The target was a CopG family ribbon-helix-helix protein from a Chloroflexota bacterium.

Target sequence: MHGVQETAMSKRKVSIGIGDVALRRLDELGRESGESRSAAAARLVEEGLRMARHPGIVFRDGATGRRPALADGPQVWVLAEIFREMPLDNTEAIERAADYTAALMELTREQLSEAINYYLDYRDEIDEWIRRNDEAAEQAYAEWVRKQELARA

Starting nanobody, numbered sequentially along the chain: EVQLVESGGGVVQPGRSLRLSCAASGFTFSRFFMHWVRQAPGKGLEWIGNIGKTGSTYYNPSLKSLVTISRDDSTNTLYLQMNSLRAEDTAIYYCARIIMFLIDGGFYFFDYSWGKGTLVTVSS

Predicted starting complex, target first:
Amino acid sequence: MHGVQETAMSKRKVSIGIGDVALRRLDELGRESGESRSAAAARLVEEGLRMARHPGIVFRDGATGRRPALADGPQVWVLAEIFREMPLDNTEAIERAADYTAALMELTREQLSEAINYYLDYRDEIDEWIRRNDEAAEQAYAEWVRKQELARA
Amino acid sequence: EVQLVESGGGVVQPGRSLRLSCAASGFTFSRFFMHWVRQAPGKGLEWIGNIGKTGSTYYNPSLKSLVTISRDDSTNTLYLQMNSLRAEDTAIYYCARIIMFLIDGGFYFFDYSWGKGTLVTVSS
Repeated sequence: MHGVQETAMSKRKVSIGIGDVALRRLDELGRESGESRSAAAARLVEEGLRMARHPGIVFRDGATGRRPALADGPQVWVLAEIFREMPLDNTEAIERAADYTAALMELTREQLSEAINYYLDYRDEIDEWIRRNDEAAEQAYAEWVRKQELARA
Repeated sequence: EVQLVESGGGVVQPGRSLRLSCAASGFTFSRFFMHWVRQAPGKGLEWIGNIGKTGSTYYNPSLKSLVTISRDDSTNTLYLQMNSLRAEDTAIYYCARIIMFLIDGGFYFFDYSWGKGTLVTVSS
């Protein structure tokens, strides 16, 4: 029996066949990440589809969560924040912003374009992370400065 | 092109107050932490303090009672109010935009933009 499809904003349930080796690897991954088999499978499908559309992007685990990043570069949200904060009101301004961001982050323009294209496809998700991270950074910054002052004293 | 232009420096007597300004252009001023730093003759850079996107301020503890940082996002201007000036406050004062992010629990520095500074001389 095939899975029941749920509408709008919710996950849709489907049934798929997976080989024994792949199933064991999925279960191993789920144990490492603390995910159920179903959750790990859903995540891998979503990430795989995103990487197929955006081949320069990978997903990496970090201390604050799993996030899209350039395969050989920084997390996408970092590049997006630098880029979007530059003037972008015409083609020349956009080109200057891209040149600046790529040079600053030691990337080619092609690598930067891969990150920005991903950002544009998932803007709401990344903008929400940036907002949350900015709040956390403001709270953490005073303590970080105090630690630097104490280390100097 | 990011530009930061400090002004308001000069020669002042000990015990007086002085307000410095920093005019910013070439970036979205309201979206960055802005900093004041200074360099006394023959010494290294000393961080004075910063102001965040929401107006929250943090100060070097040794200067906390003597300085106030403010910003006017409508005019892209950063301010430093200094009170009870002493000879040891003689320095070149710089405003700075520091591109620094909290990434997975650590702060990472990417860029440091600042102007030529404004000289404050405290002399009787």

All structures and binding effects described here were computed rather than measured.

## Step 1: I99->D

The binder's I99, in CDR3, rested against target residues I82 and Y100. After I99->D, the interface was predicted to be far less stable, and the starting design remained the incumbent. The variant could not be placed reliably on the target, probably because a charged carboxylate is costly to bury among hydrophobic neighbors.

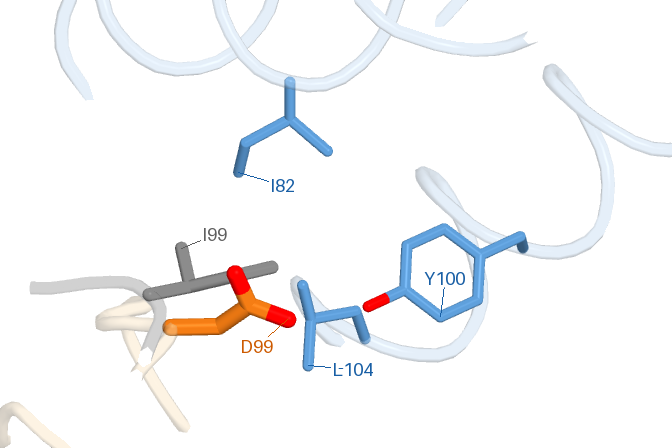
I99->D laid onto the earlier pose, with the old side chain gray, the new one orange, and target I82, Y100 and L104 blue. Each close-up shows one of several predicted models, with close polar atoms joined by dashes; a bond that most other predictions lack is treated as absent in the text.

## Step 2: F33->W

In CDR1, F33 touched the target's E138. F33->W made the modelled binder stickier, and this variant became the incumbent. The tryptophan covered target A137, E138 and Y141, although framework W47 lost touch with target V145. The larger ring likely filled more of the space along this helix.

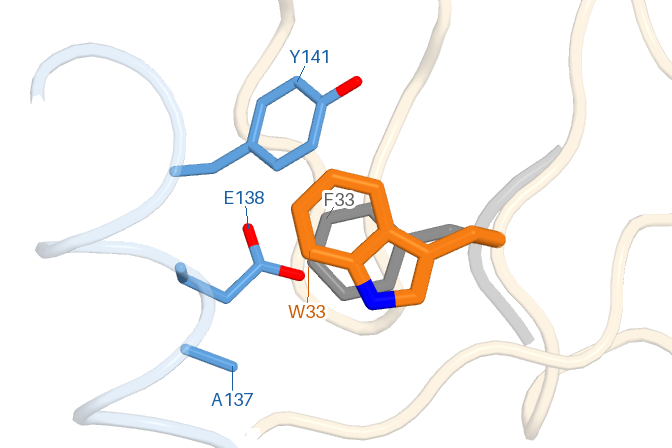
F33->W beside target A137, E138 and Y141.

## Step 3: T54->Q

T54 in CDR2 lay against target E138, hydrogen bonding to it through both backbone and side chain. Placed in the incumbent, T54->Q shifted predicted binding favorably and was kept. Glutamine gave up the side-chain bond but retained the other E138 contacts and reached target E135. That extra reach may have outweighed the loss.

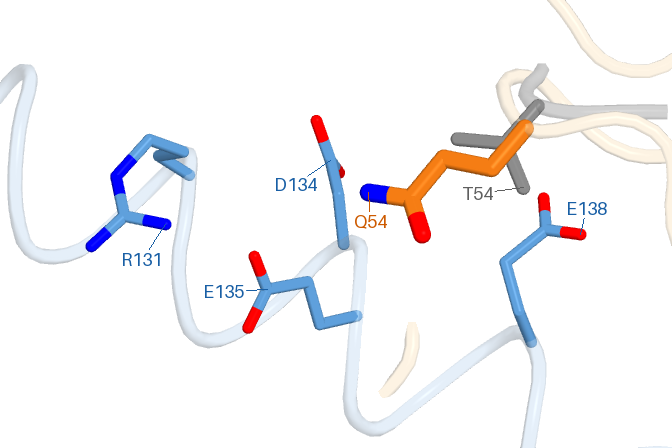
T54->Q near target R131, D134, E135 and E138.

## Step 4: R31->Y

CDR1's R31 formed a salt bridge with target E85 while sitting near the like-charged target R84. The computed consequence of R31->Y was greatly weakened binding, so arginine stayed. No dependable bound structure emerged, suggesting that the salt bridge mattered more than any repulsion.

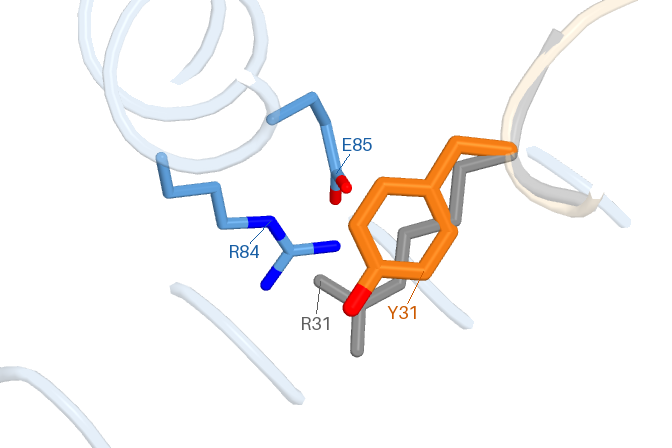
R31->Y laid onto the earlier pose, with target R84 and E85.

## Step 5: Y58->L

Y58 in CDR2 lay across target Y141, A142 and V145. In the Y58->L variant, predicted recognition was about equal to the incumbent's, and the mutation was not adopted. Leucine touched the same residues, so hydrophobic coverage seemed to matter more than an aromatic ring.

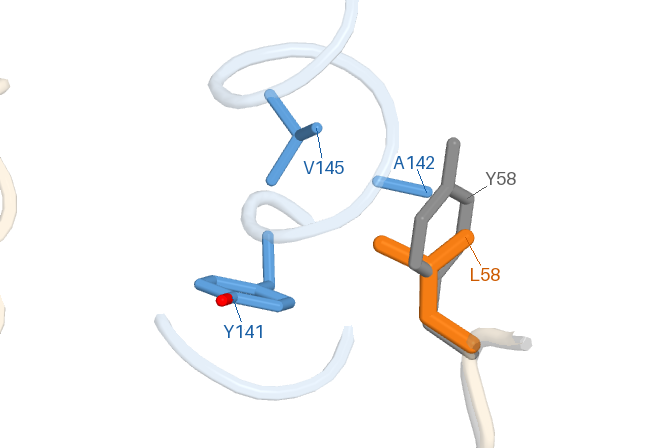
Y58->L beside target Y141, A142 and V145.

## Step 6: Y58->R

The same binder tyrosine, on target Y141, A142 and V145, next became arginine. The modelled interface after Y58->R was much less stable, and the incumbent stood. Arginine missed V145, and the binder's S56 lost its packing and backbone hydrogen bond with target E138. A charged tip probably suited this nonpolar patch poorly.

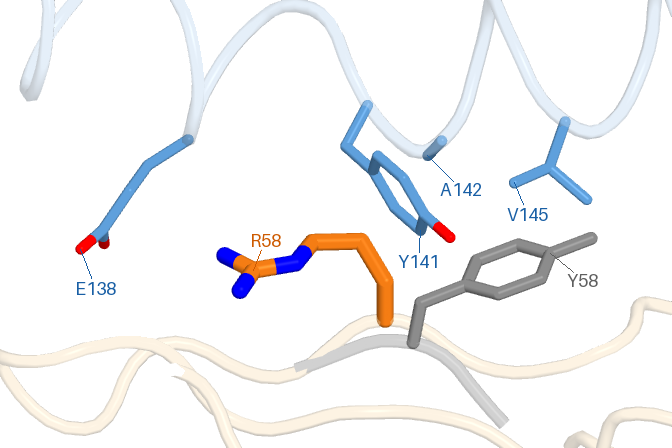
Y58->R with target E138, Y141, A142 and V145.

## Step 7: W33->Y

The binder's W33 spanned target A137, E138 and Y141. W33->Y left the binder far less sticky in the prediction, so tryptophan stayed. Tyrosine touched only Y141, and binder Q54 and S56 lost their backbone hydrogen bonds to E138. The broad indole may have both covered the helix and helped seat CDR2.

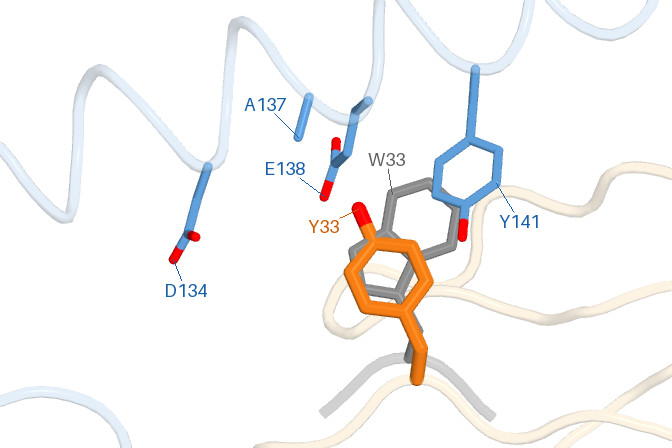
W33->Y near target D134, A137, E138 and Y141.

## Step 8: F101->W

F101 in CDR3 nestled among target W77, V78, E81 and I82. Introducing F101->W shifted computed binding sharply for the worse, and it was discarded.

Tryptophan kept W77 and V78, reached target M105 and hydrogen bonded to E81, but left I82. Binder T28 gained a hydrogen bond to target E85, while binder R31, W33 and S56 lost packing against E85, A137 and E138, respectively. The bigger ring plausibly overfilled the site and nudged the other loops.

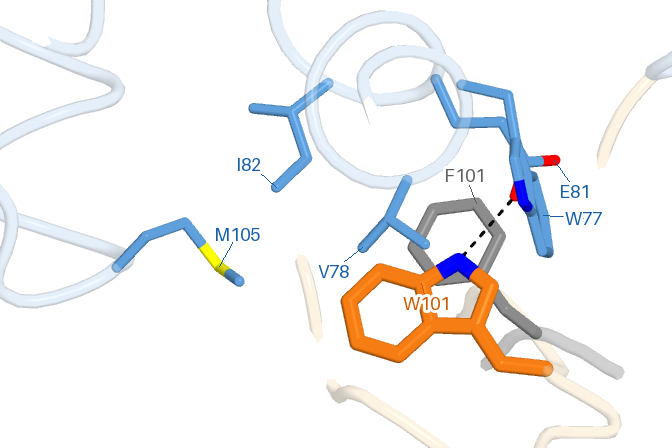
F101->W among target W77, V78, E81, I82 and M105.

## Step 9: Y58->K

Lysine replaced the binder's Y58, which covered target Y141, A142 and V145. The predicted result of Y58->K was much weaker binding, leaving the incumbent in place. Lysine touched only A142, and binder S56 again lost contacts with target E138. Binder H35 and W47 picked up Y141 and V145, respectively, but apparently could not offset a charge on this patch.

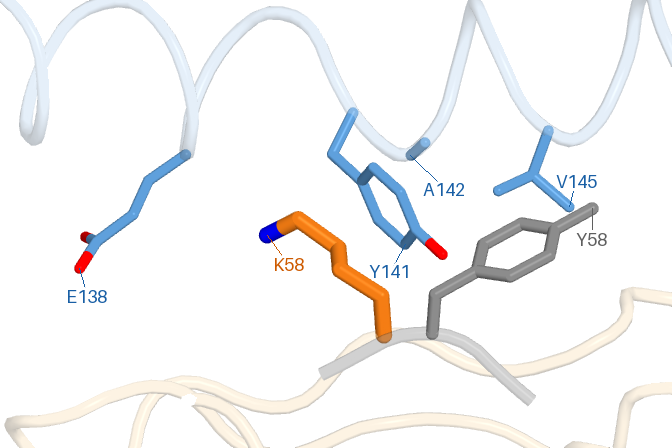
Y58->K with target E138, Y141, A142 and V145.

## Step 10: G52->A

G52 in CDR2 only grazed target E138. With G52->A, modelled recognition was poorer than the incumbent's, so glycine stayed. The new methyl pressed against E138, but binder K53 lost its backbone hydrogen bond to that residue, and W33 came away from target A137. Even a methyl may have acted as a wedge.

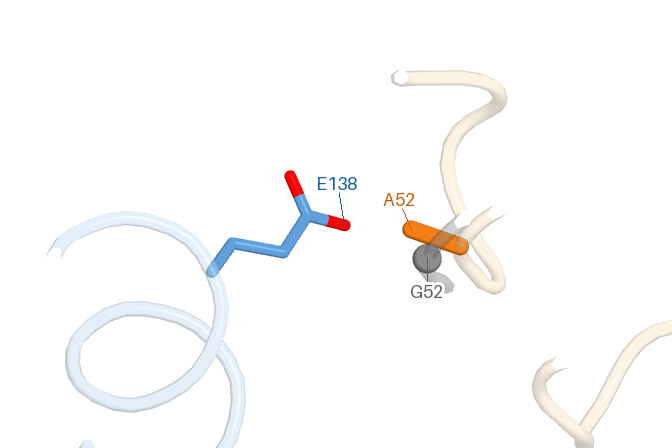
G52->A beside target E138.

## Step 11: F110->W

CDR3's F110 leaned on target L104 and M105. After F110->W, the interface was expected to be about as stable as before, and the incumbent was retained. Tryptophan had the same partners, suggesting room for a larger ring but little more for it to grip.

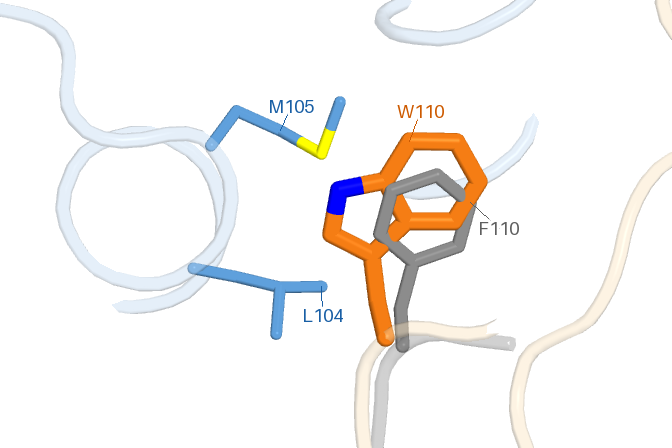
F110->W against target L104 and M105.

## Step 12: G52->N

The binder's G52, with its glancing contact on target E138, became asparagine. G52->N made the modelled binder far less sticky and was dropped. Asparagine hardly met E138, while binder K53 lost its packing on target D134 and its backbone bond to E138. Binder W33 also lost target A137, though framework P61 gained target E149. As with alanine, a side chain here likely displaced its neighbors.

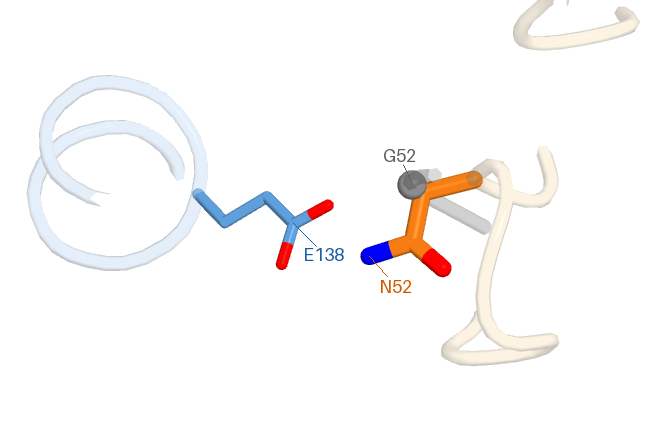
G52->N beside target E138.

## Step 13: Y58->F

This mutation removed the hydroxyl from binder Y58, which contacted target Y141, A142 and V145. In the incumbent, Y58->F shifted predicted binding unfavorably and was not kept. Phenylalanine held Y141 and A142 but lost V145. Since leucine had managed without a hydroxyl, the missing V145 contact was the likelier cause.

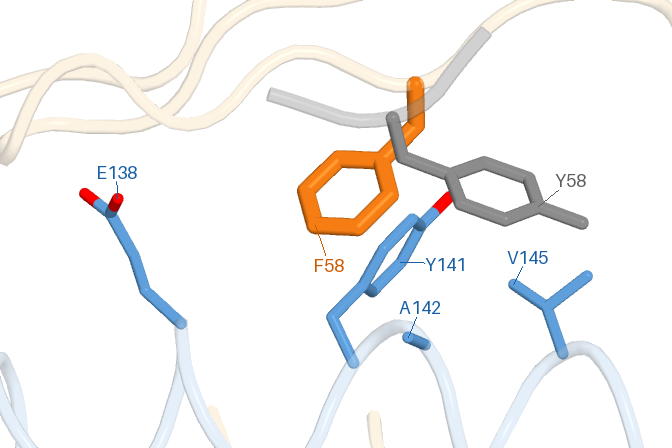
Y58->F with target E138, Y141, A142 and V145.

## Step 14: F32->H

F32 in CDR1 just brushed target E85. The computed effect of F32->H was stronger binding, making this variant the incumbent. Histidine itself still made little contact with E85. However, binder T28 gained a hydrogen bond to E85, and binder R31 gained salt bridges to target E81 and D134. The benefit was probably indirect, with CDR1 settling better against these acidic residues.

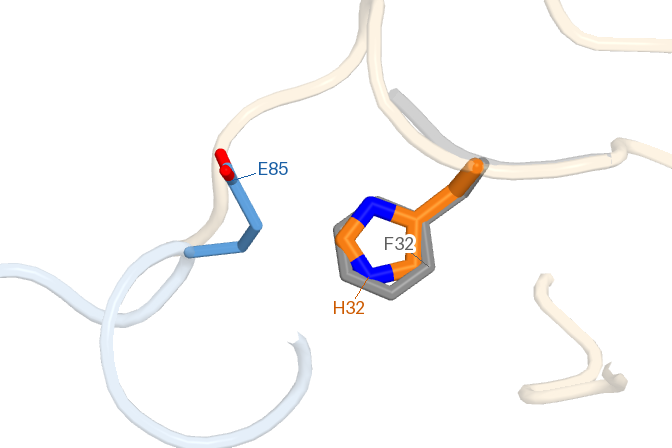
F32->H near target E85.

## Step 15: F109->D

F109 in CDR3 sat against target W144. Predicted recognition in the F109->D variant was far poorer than in the incumbent, so phenylalanine stayed.

Aspartate found no lasting partner on the target. Binder H32 gained packing and a hydrogen bond with target E85, but T28 lost its recently gained bond there, and binder S56 lost its packing and backbone bond with target E138. Trading an aromatic contact for a charge may have unsettled the wider interface.

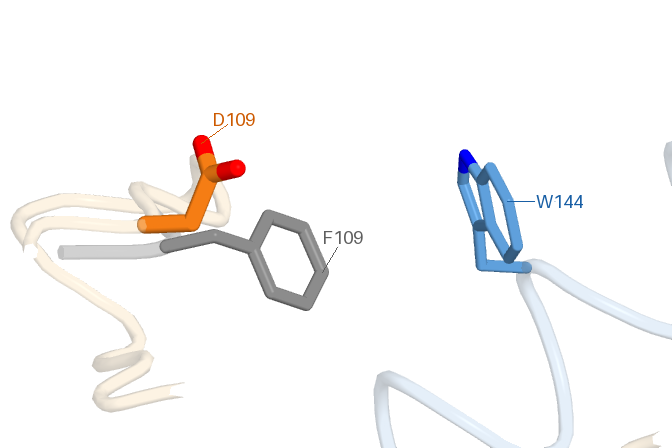
F109->D beside target W144.

## What this target wants

The best design carried F32->H + F33->W + T54->Q and was predicted to bind far better than the start, with a confidently modelled interface.

Final sequence: EVQLVESGGGVVQPGRSLRLSCAASGFTFSRHWMHWVRQAPGKGLEWIGNIGKQGSTYYNPSLKSLVTISRDDSTNTLYLQMNSLRAEDTAIYYCARIIMFLIDGGFYFFDYSWGKGTLVTVSS

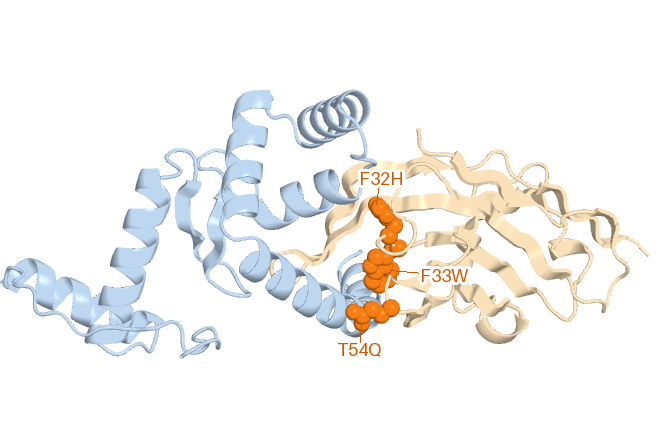
The final complex, with the target pale blue, the binder pale orange, and the side chains from F32->H + F33->W + T54->Q as orange spheres.

The predictions favored a largely hydrophobic CDR3, with I99 on target Y100, F101 among target W77, V78 and I82, and F109 on target W144. Binder position 110 accepted phenylalanine or tryptophan. The binder's L102, I103 and F107 added packing, and D104 hydrogen bonded to target A63, T64 and Q75, though these positions were never varied.

Along the target helix from E135 to V145, the predictions favored a binder with a broad indole at 33, glycine at 52, glutamine at 54, and an uncharged side chain at 58 that reached V145, either tyrosine or leucine. The target's acidic E81, E85 and D134 paired with the binder's positive R31 and K53, apparently helped by histidine at 32.

The binder changes to avoid, by these predictions, were positive charge at 58, aspartate at 99 or 109, extra bulk at 52 or 101, a smaller ring at 33, and trading the charge at 31 for tyrosine.